Tuning an antibody interface against a Vibrio ASCH domain protein

The target is an ASCH domain-containing protein from Vibrio, possibly just one domain of it. Its site consists mostly of loops, flanked by helix and strand, and offers a mix of charged side chains, aromatic rings and exposed backbone.

Target sequence: MCAANADCKALKSLQRLNKKHGVTSRIEECQSYLLPILFRPPYLGLESDFNTVRLGKAWAARVYVGQEVALIDKEGKQIGKAEVVRVESGDMPEMLAEHARYNHMMLDNPVVDYAQSLHKVLINCYGKLFVEANSGLSVIYLKRKRNK

The binder is an antibody Fv with a heavy and a light chain, each numbered sequentially rather than by an antibody scheme.

Starting design: VH: EVQLQESGPSLVKPSQTLSLTCSVTGDLSTFDHWSWIRKFPGNKLEYMGYIMGVRNKLYHPSLKSRISITRDTSKNQYYLQLNSVTTEDTATYYCARDSEMYWGQGTSVTVSS VL: DIVLTQSPATLSVTPGDSVSLSCRASQSIFTILHWYQQKSHESPRLLIKYASKPASGIPSRFSGSGSGTDFTLSINSVETEDFGMYFCQQTRLSLLTFGGGTKLEIK

The predicted pose of the binder on its target:
Amino acid sequence: MCAANADCKALKSLQRLNKKHGVTSRIEECQSYLLPILFRPPYLGLESDFNTVRLGKAWAARVYVGQEVALIDKEGKQIGKAEVVRVESGDMPEMLAEHARYNHMMLDNPVVDYAQSLHKVLINCYGKLFVEANSGLSVIYLKRKRNK
Amino acid sequence: EVQLQESGPSLVKPSQTLSLTCSVTGDLSTFDHWSWIRKFPGNKLEYMGYIMGVRNKLYHPSLKSRISITRDTSKNQYYLQLNSVTTEDTATYYCARDSEMYWGQGTSVTVSS
Amino acid sequence: DIVLTQSPATLSVTPGDSVSLSCRASQSIFTILHWYQQKSHESPRLLIKYASKPASGIPSRFSGSGSGTDFTLSINSVETEDFGMYFCQQTRLSLLTFGGGTKLEIK
Repeated sequence: MCAANADCKALKSLQRLNKKHGVTSRIEECQSYLLPILFRPPYLGLESDFNTVRLGKAWAARVYVGQEVALIDKEGKQIGKAEVVRVESGDMPEMLAEHARYNHMMLDNPVVDYAQSLHKVLINCYGKLFVEANSGLSVIYLKRKRNK
Repeated sequence: EVQLQESGPSLVKPSQTLSLTCSVTGDLSTFDHWSWIRKFPGNKLEYMGYIMGVRNKLYHPSLKSRISITRDTSKNQYYLQLNSVTTEDTATYYCARDSEMYWGQGTSVTVSS
Repeated sequence: DIVLTQSPATLSVTPGDSVSLSCRASQSIFTILHWYQQKSHESPRLLIKYASKPASGIPSRFSGSGSGTDFTLSINSVETEDFGMYFCQQTRLSLLTFGGGTKLEIK
């Protein structure tokens, strides 16, 4: 649920270095550098379509609809791939109220108040002081790329 | 055109089970709140409940002992089963996709001897 | 449960009038309130989502406002096709609830 990831700018920089060395096999190296999105245990609801949330509004500016991403566990192992299908950001109370019900942590069991429940998850992940100091939330909707 | 379509009987006898099917076309997302809503005579609306995924279900408390919502992902359908109906279950029944706030056309069900 | 109370129950107007319909929530739902129009024997038509955002294809004479517990649907210059029932709906909590409706009828 808590993650920081590199963006495509870093991948484009690596492509320029490979071009400098005259690679005879033009392998699609940019496609091997999917933007990683890190998740921590428990890995609930990641096998389907879901959203993930990040503190602050900056994360929403780093991704775009149609972008393919890699879902990464806490040890760096790839859980799977997904496509970004919707990106939102805004003030935390509104973002929680509107989007919490489709967060991956909320998919397996019914929840009476999704916003309150996801807020508690954020506090458990980041600590109360850090969460309360942030006024914004980024919400990223992901469609899993699996054969099922 | 219509992405959700209700089907089932229009007349059910008291004490029987009402069974309805919602057939979904178009967008194939299976991880939304797929719900049933009914409108009573007199224009009162009641949210009956939803299903999401395999285990995430919620039912209106007044219906919890009699209601079942299930789905068949291979057929792109989900179902309402309401046991032990009475005349007070007479209503127009809608299926809905909650995230899009989109409703089916509705099917009228009368519970009568 | 969140109870939504709509007022008035009936609103009689002449085409061309501007009107406001009220929906009050029993507890804060932030902006997570939606407005529907329903004519006889039709399914509900989404007008306004999230208190103030028009749904696709909705005429500009419809607008919504409010947050917290008090919400308003406004119709600027009512047209003959606008008569019918209007419902508010909250989706903050997983058990969705509806207001009792306002009937907009010709005077």

All the complexes described here are computer models, and the binding outcomes are predicted from them rather than measured.

At the start, the heavy chain lies against target Arg101, Tyr102, Tyr114 and the loop from Met106 to Pro110, and reaches across to target Ser48 and Asp49. The light chain meets target Ala97, Glu98 and the stretch from Val111 to Tyr114.

The first mutant changes heavy histidine 33 to phenylalanine and is expected to enhance affinity. The histidine rests against target Arg101 and Tyr114, whereas the phenylalanine lies against Arg101 and Tyr102. Nearby, heavy Asp98 gains a salt bridge to target Arg101, although heavy Asp32 and light Thr91 lose hydrogen bonds. A nonpolar ring may suit the neighbouring tyrosine and arginine stem better than a polar one. The swap is kept, and each later mutant is built on and compared with the best design so far.

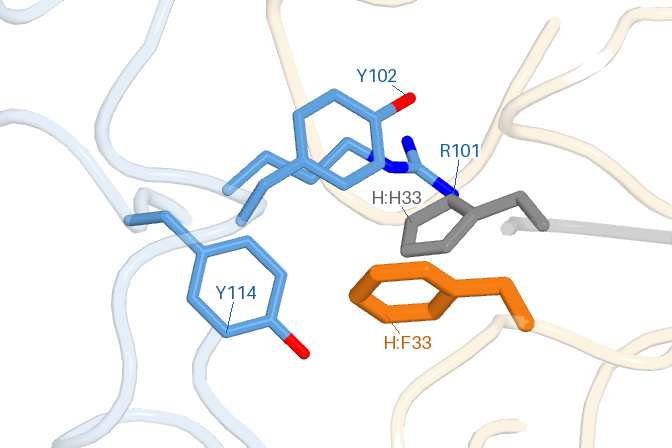
Heavy histidine 33 to phenylalanine, with the old side chain in gray, the new one in orange, and target Arg101, Tyr102 and Tyr114 in blue. In every panel, a dashed line is a polar contact in that particular model; a bond that most other predictions lack is treated as absent in the text.

Changing light arginine 92 to asparagine makes predicted binding much weaker. The arginine forms a salt bridge with target Asp113, while the shorter, neutral asparagine only grazes target Val112, Asp113 and Tyr114. Light Phe30 and light Ser94 also lose some packing. Giving up the charge pair with nothing to replace it is the likely cost, and the arginine stays.

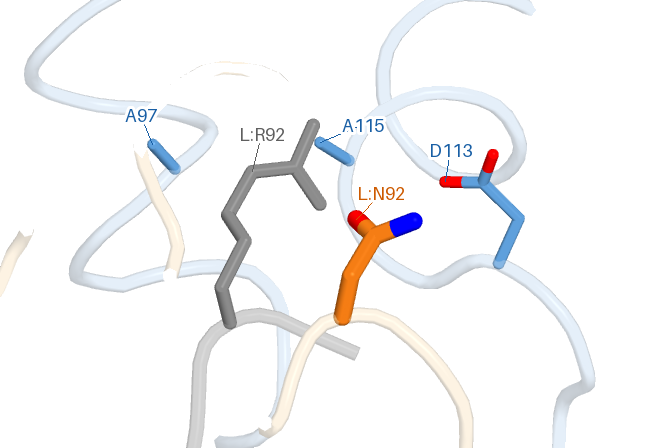
Light arginine 92 to asparagine, with target Ala97, Asp113 and Ala115.

Light serine 94 to arginine is expected to reduce affinity sharply. The serine hydrogen-bonds to the backbone of target Val111 and Val112 and nestles against Tyr114. The mutant cannot be placed reliably on the target, so its contacts are unknown, but a long, charged side chain may not fit so close to the backbone. The swap is dropped.

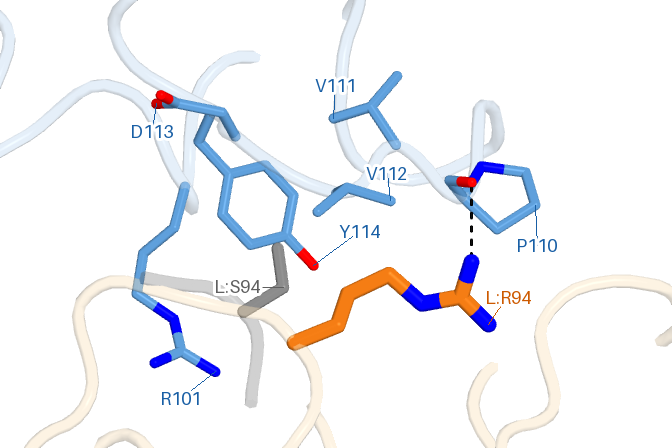
Light serine 94 to arginine, with target Arg101 and Pro110 through Tyr114.

The next mutant combines heavy aspartate 98 to glutamate with light threonine 91 to serine, and predicted binding is stronger. Heavy Glu98 preserves the salt bridge to target Arg101. Light Ser91 hydrogen-bonds to the same arginine through its backbone, where the threonine has no consistent contact. The longer acid may reach its partner more comfortably, or the smaller serine may let its loop settle, but neither swap is tested alone. Both are carried forward.

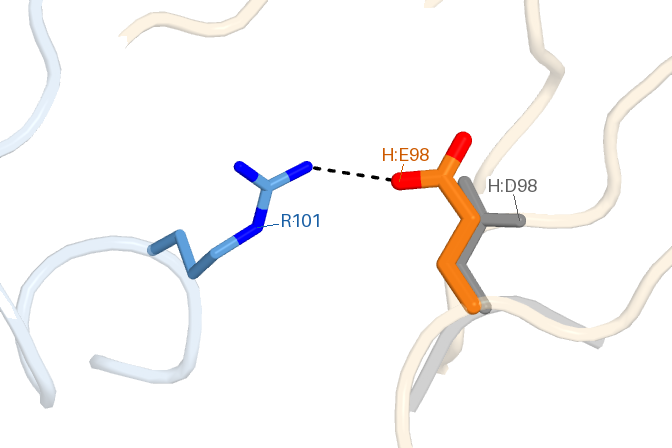
Heavy aspartate 98 to glutamate, with target Arg101.

With heavy aspartate 32 changed to arginine, predicted binding is weaker. The aspartate only brushes target Tyr102, and the arginine finds no lasting partner, so direct contacts explain little. The effect may be indirect: among several gains and losses elsewhere, heavy Asn56 gives up its hydrogen bond to the backbone of target Met106. The aspartate is retained.

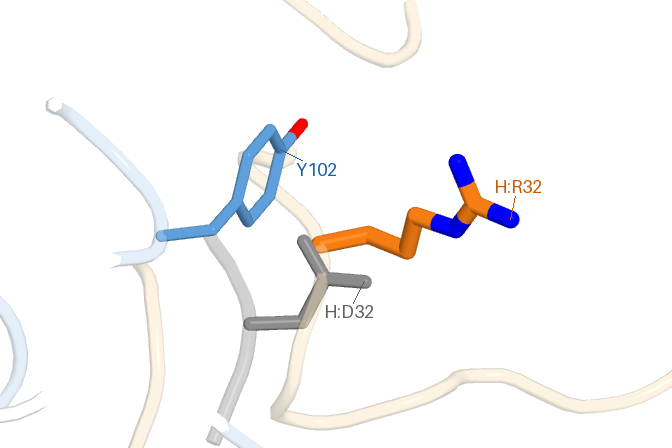
Heavy aspartate 32 to arginine, with target Tyr102.

Heavy asparagine 56 to tyrosine brings a large fall in predicted affinity. The asparagine sits along a target loop, hydrogen-bonding to the backbone of Met106 and Leu107 and to Tyr114. No dependable binding arrangement emerges for the mutant. A bulky ring probably cannot reproduce the bonds of a compact amide in this space, and the design keeps its asparagine.

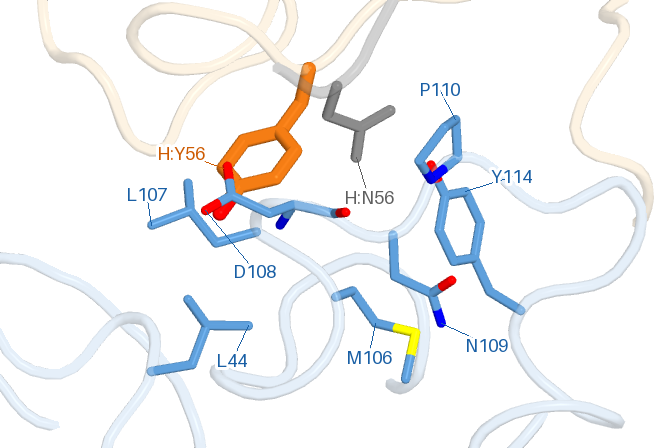
Heavy asparagine 56 to tyrosine, laid onto the earlier design's pose, with target Leu44, Met106 through Pro110, and Tyr114.

Swapping heavy methionine 52 to arginine is expected to enhance affinity. Both side chains lie against target Leu107, but the arginine also hydrogen-bonds to the backbone of target Arg101 and Met106. Its stem appears to do the methionine's job while its tip donates bonds to exposed carbonyls. In addition, heavy Thr30 gains a hydrogen bond to target Ser48, and heavy Phe31 gains contact with target Asp49 and Tyr141. This mutant becomes the best design so far.

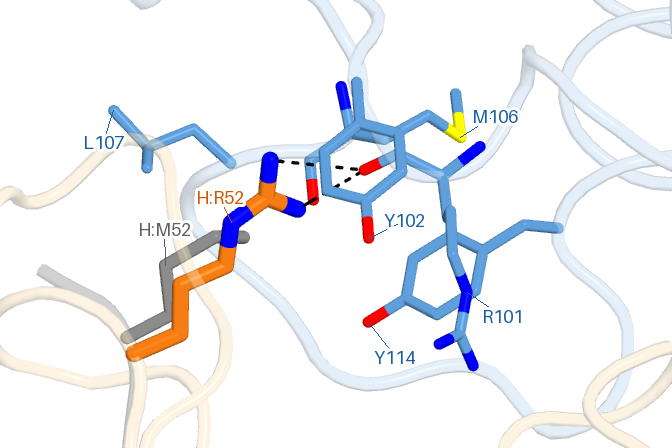
Heavy methionine 52 to arginine, with target Arg101, Tyr102, Met106, Leu107 and Tyr114.

Heavy serine 99 to proline weakens predicted binding. The serine touches target Tyr102, whereas the proline leans on Arg101. Heavy Arg52 loses its bond to the backbone of target Arg101, and heavy Thr30 and heavy Phe33 lose contacts too. Proline restricts the backbone, which may reshape this loop enough to disturb its neighbours. The serine stays.

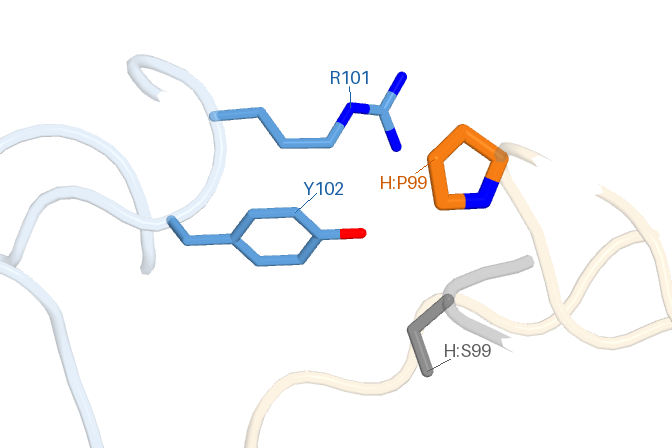
Heavy serine 99 to proline, with the old binder laid onto the new pose beside target Arg101 and Tyr102.

When heavy threonine 30 is changed to asparagine, predicted binding is about the same. The threonine's hydrogen bond to target Ser48 disappears, and the asparagine only skims target Leu107. That bond therefore seems to contribute little, perhaps because water can readily replace it. The swap is not adopted.

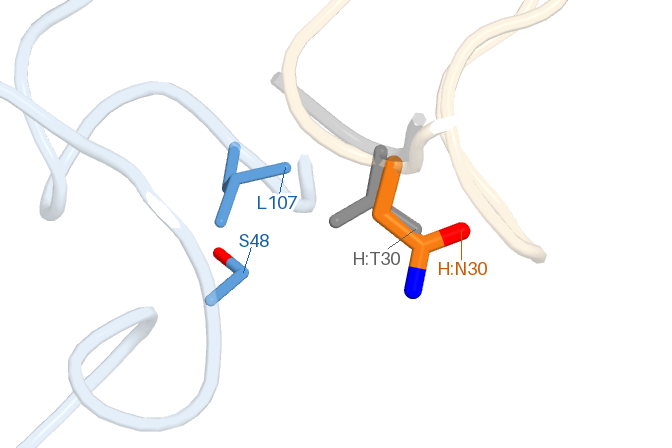
Heavy threonine 30 to asparagine, with target Ser48 and Leu107.

Pairing light arginine 92 to asparagine with light leucine 93 to serine leaves expected affinity essentially unchanged. The salt bridge to target Asp113 is lost, but the binder shifts, and light Asn92 now hydrogen-bonds to Asp113 and to the backbone of target Tyr114 and Ala115. Light Ser93 touches target Val112 in place of the leucine's contacts with Arg101 and Asp113. These new bonds plausibly compensate for a swap that is costly in the earlier mutant. The smaller neighbour may permit the shift, although the swaps adopted in between could also matter. The pair is not kept.

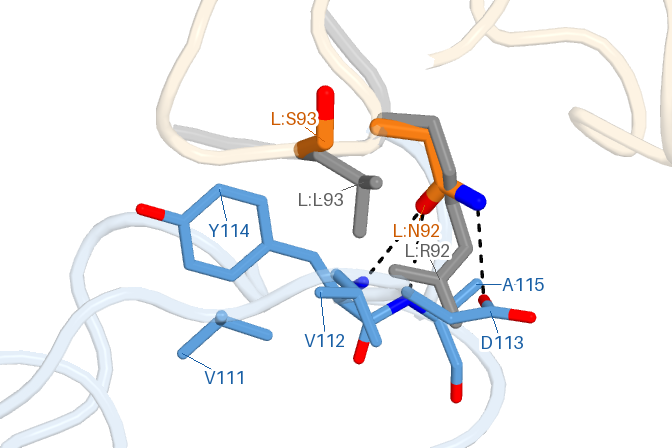
Light arginine 92 to asparagine and leucine 93 to serine, with the old binder laid onto the new pose beside target Val111 through Ala115.

Light leucine 93 to tryptophan is expected to reduce affinity. The leucine rests on target Asp113 and bonds through its backbone to target Arg101, while the tryptophan makes only glancing contact with Val112 and Asp113. Despite gains elsewhere, heavy Tyr50 loses its bond to target Tyr114, and heavy Asn56 its bond to target Met106. The large ring seems to unsettle the interface without finding a pocket, so the leucine remains.

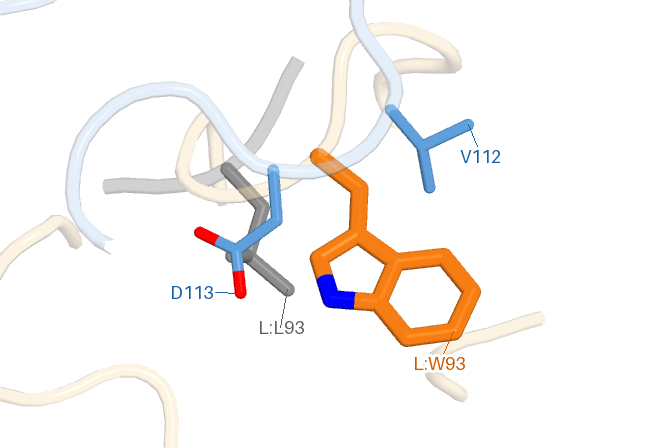
Light leucine 93 to tryptophan, with target Val112 and Asp113.

A mutant carrying heavy phenylalanine 31 to valine and heavy arginine 52 to aspartate has far weaker predicted binding. In the best design so far, the phenylalanine spans target Asp49, Phe50, Tyr102 and Tyr141, and the arginine bonds to the target backbone. The mutant's position is too uncertain to assign contacts. Valine offers less surface, and aspartate cannot donate hydrogen bonds to carbonyls, so either or both could be responsible. Both are discarded.

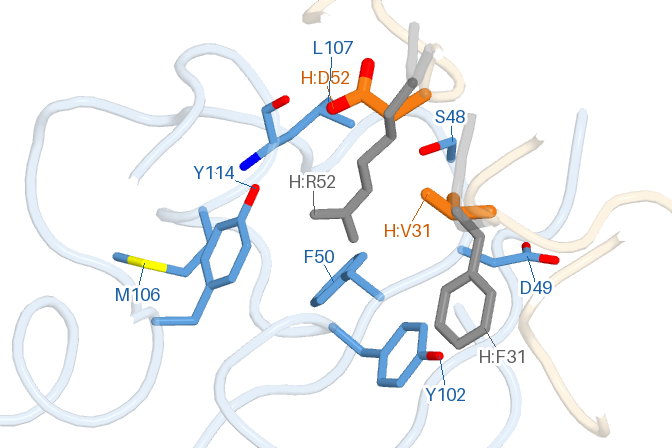
Heavy phenylalanine 31 to valine and arginine 52 to aspartate, laid onto the earlier design's pose, with target residues including Asp49, Phe50, Tyr102, Met106 and Leu107.

Light tyrosine 50 to lysine makes little difference to predicted binding. The tyrosine lies against target Glu98. The lysine keeps that contact and adds a salt bridge, but it also brings its positive charge near target Arg86. Attraction and repulsion may roughly cancel, and the tyrosine is retained.

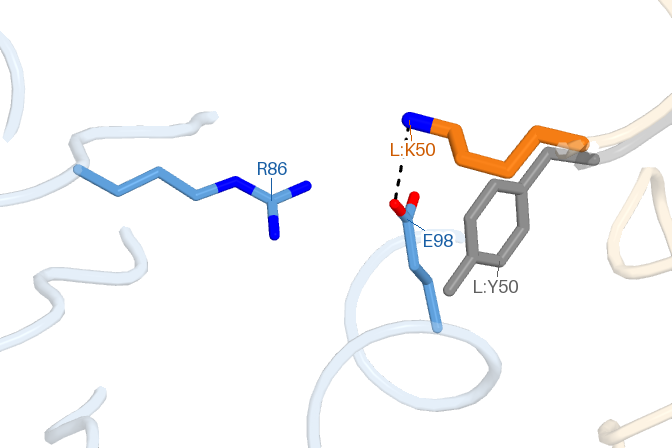
Light tyrosine 50 to lysine, with target Arg86 and Glu98.

Light leucine 93 to glutamine, together with light serine 94 to threonine, gives weaker predicted binding. The threonine preserves the serine's bonds to the backbone of target Val111 and Val112. The glutamine, however, loses the leucine's contacts and scarcely reaches target Val112, and the same heavy-chain hydrogen bonds vanish as in the tryptophan mutant. That resemblance points toward light position 93, though the swaps cannot be separated here. Neither is kept.

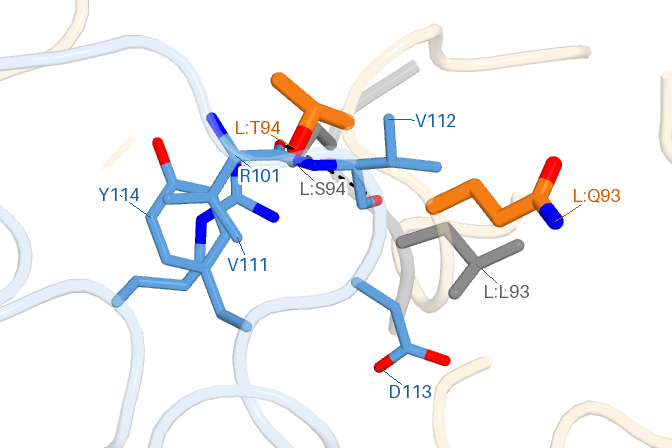
Light leucine 93 to glutamine and serine 94 to threonine, with target Arg101 and Val111 through Tyr114.

Combining light tyrosine 50 to glutamate with light leucine 93 to glutamine is expected to reduce affinity greatly. Light Glu50 still touches target Glu98, but now sets one negative charge beside another. Light Gln93 lies against target Val112 and Asp113 without the leucine's backbone bond to Arg101. Repulsion is a plausible contributor, although its share is unknown, and the mutant is set aside.

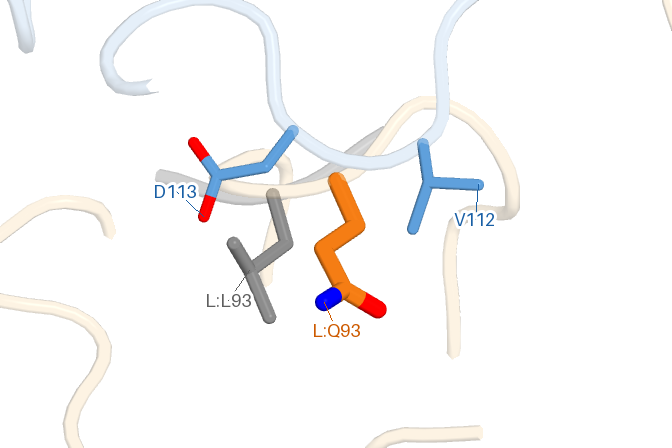
Light leucine 93 to glutamine, with target Val112 and Asp113.

The best design overall carries heavy histidine 33 to phenylalanine, heavy methionine 52 to arginine, heavy aspartate 98 to glutamate and light threonine 91 to serine. Its predicted binding is much stronger than that of the starting design, and its interface is modelled with confidence.

Final design: VH: EVQLQESGPSLVKPSQTLSLTCSVTGDLSTFDFWSWIRKFPGNKLEYMGYIRGVRNKLYHPSLKSRISITRDTSKNQYYLQLNSVTTEDTATYYCARESEMYWGQGTSVTVSS VL: DIVLTQSPATLSVTPGDSVSLSCRASQSIFTILHWYQQKSHESPRLLIKYASKPASGIPSRFSGSGSGTDFTLSINSVETEDFGMYFCQQSRLSLLTFGGGTKLEIK

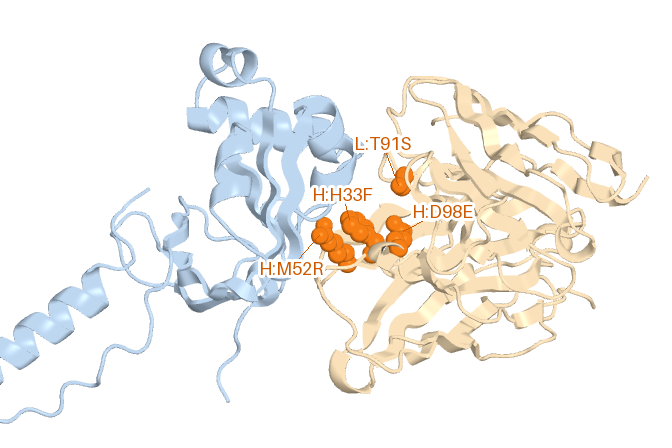
The whole final complex, with the target in pale blue, the binder in pale orange, and the side chains that differ from the start as orange spheres.

The predictions favor a binder that surrounds target Arg101, Tyr102 and Tyr114 while hydrogen-bonding to the neighbouring loop backbone. On the heavy chain, that means phenylalanine at 33, a long hydrogen-bond donor such as arginine at 52, a compact amide at 56 and probably an aromatic ring at 31. Glutamate at heavy 98 pairs with target Arg101 and is favored in combination with serine at light 91. On the light chain, position 92 needs a hold on target Asp113, through arginine or through asparagine in the shifted pose seen with light Ser93. Otherwise leucine suits light 93, and a small hydroxyl side chain suits light 94. Heavy 30 tolerates asparagine, and light 50 tolerates lysine.

The predictions argue against bulky replacements at heavy 56, light 93 and light 94, proline at heavy 99 and arginine at heavy 32. On the less certain evidence of paired swaps, they also disfavor glutamine at light 93 and acidic side chains at heavy 52 or light 50.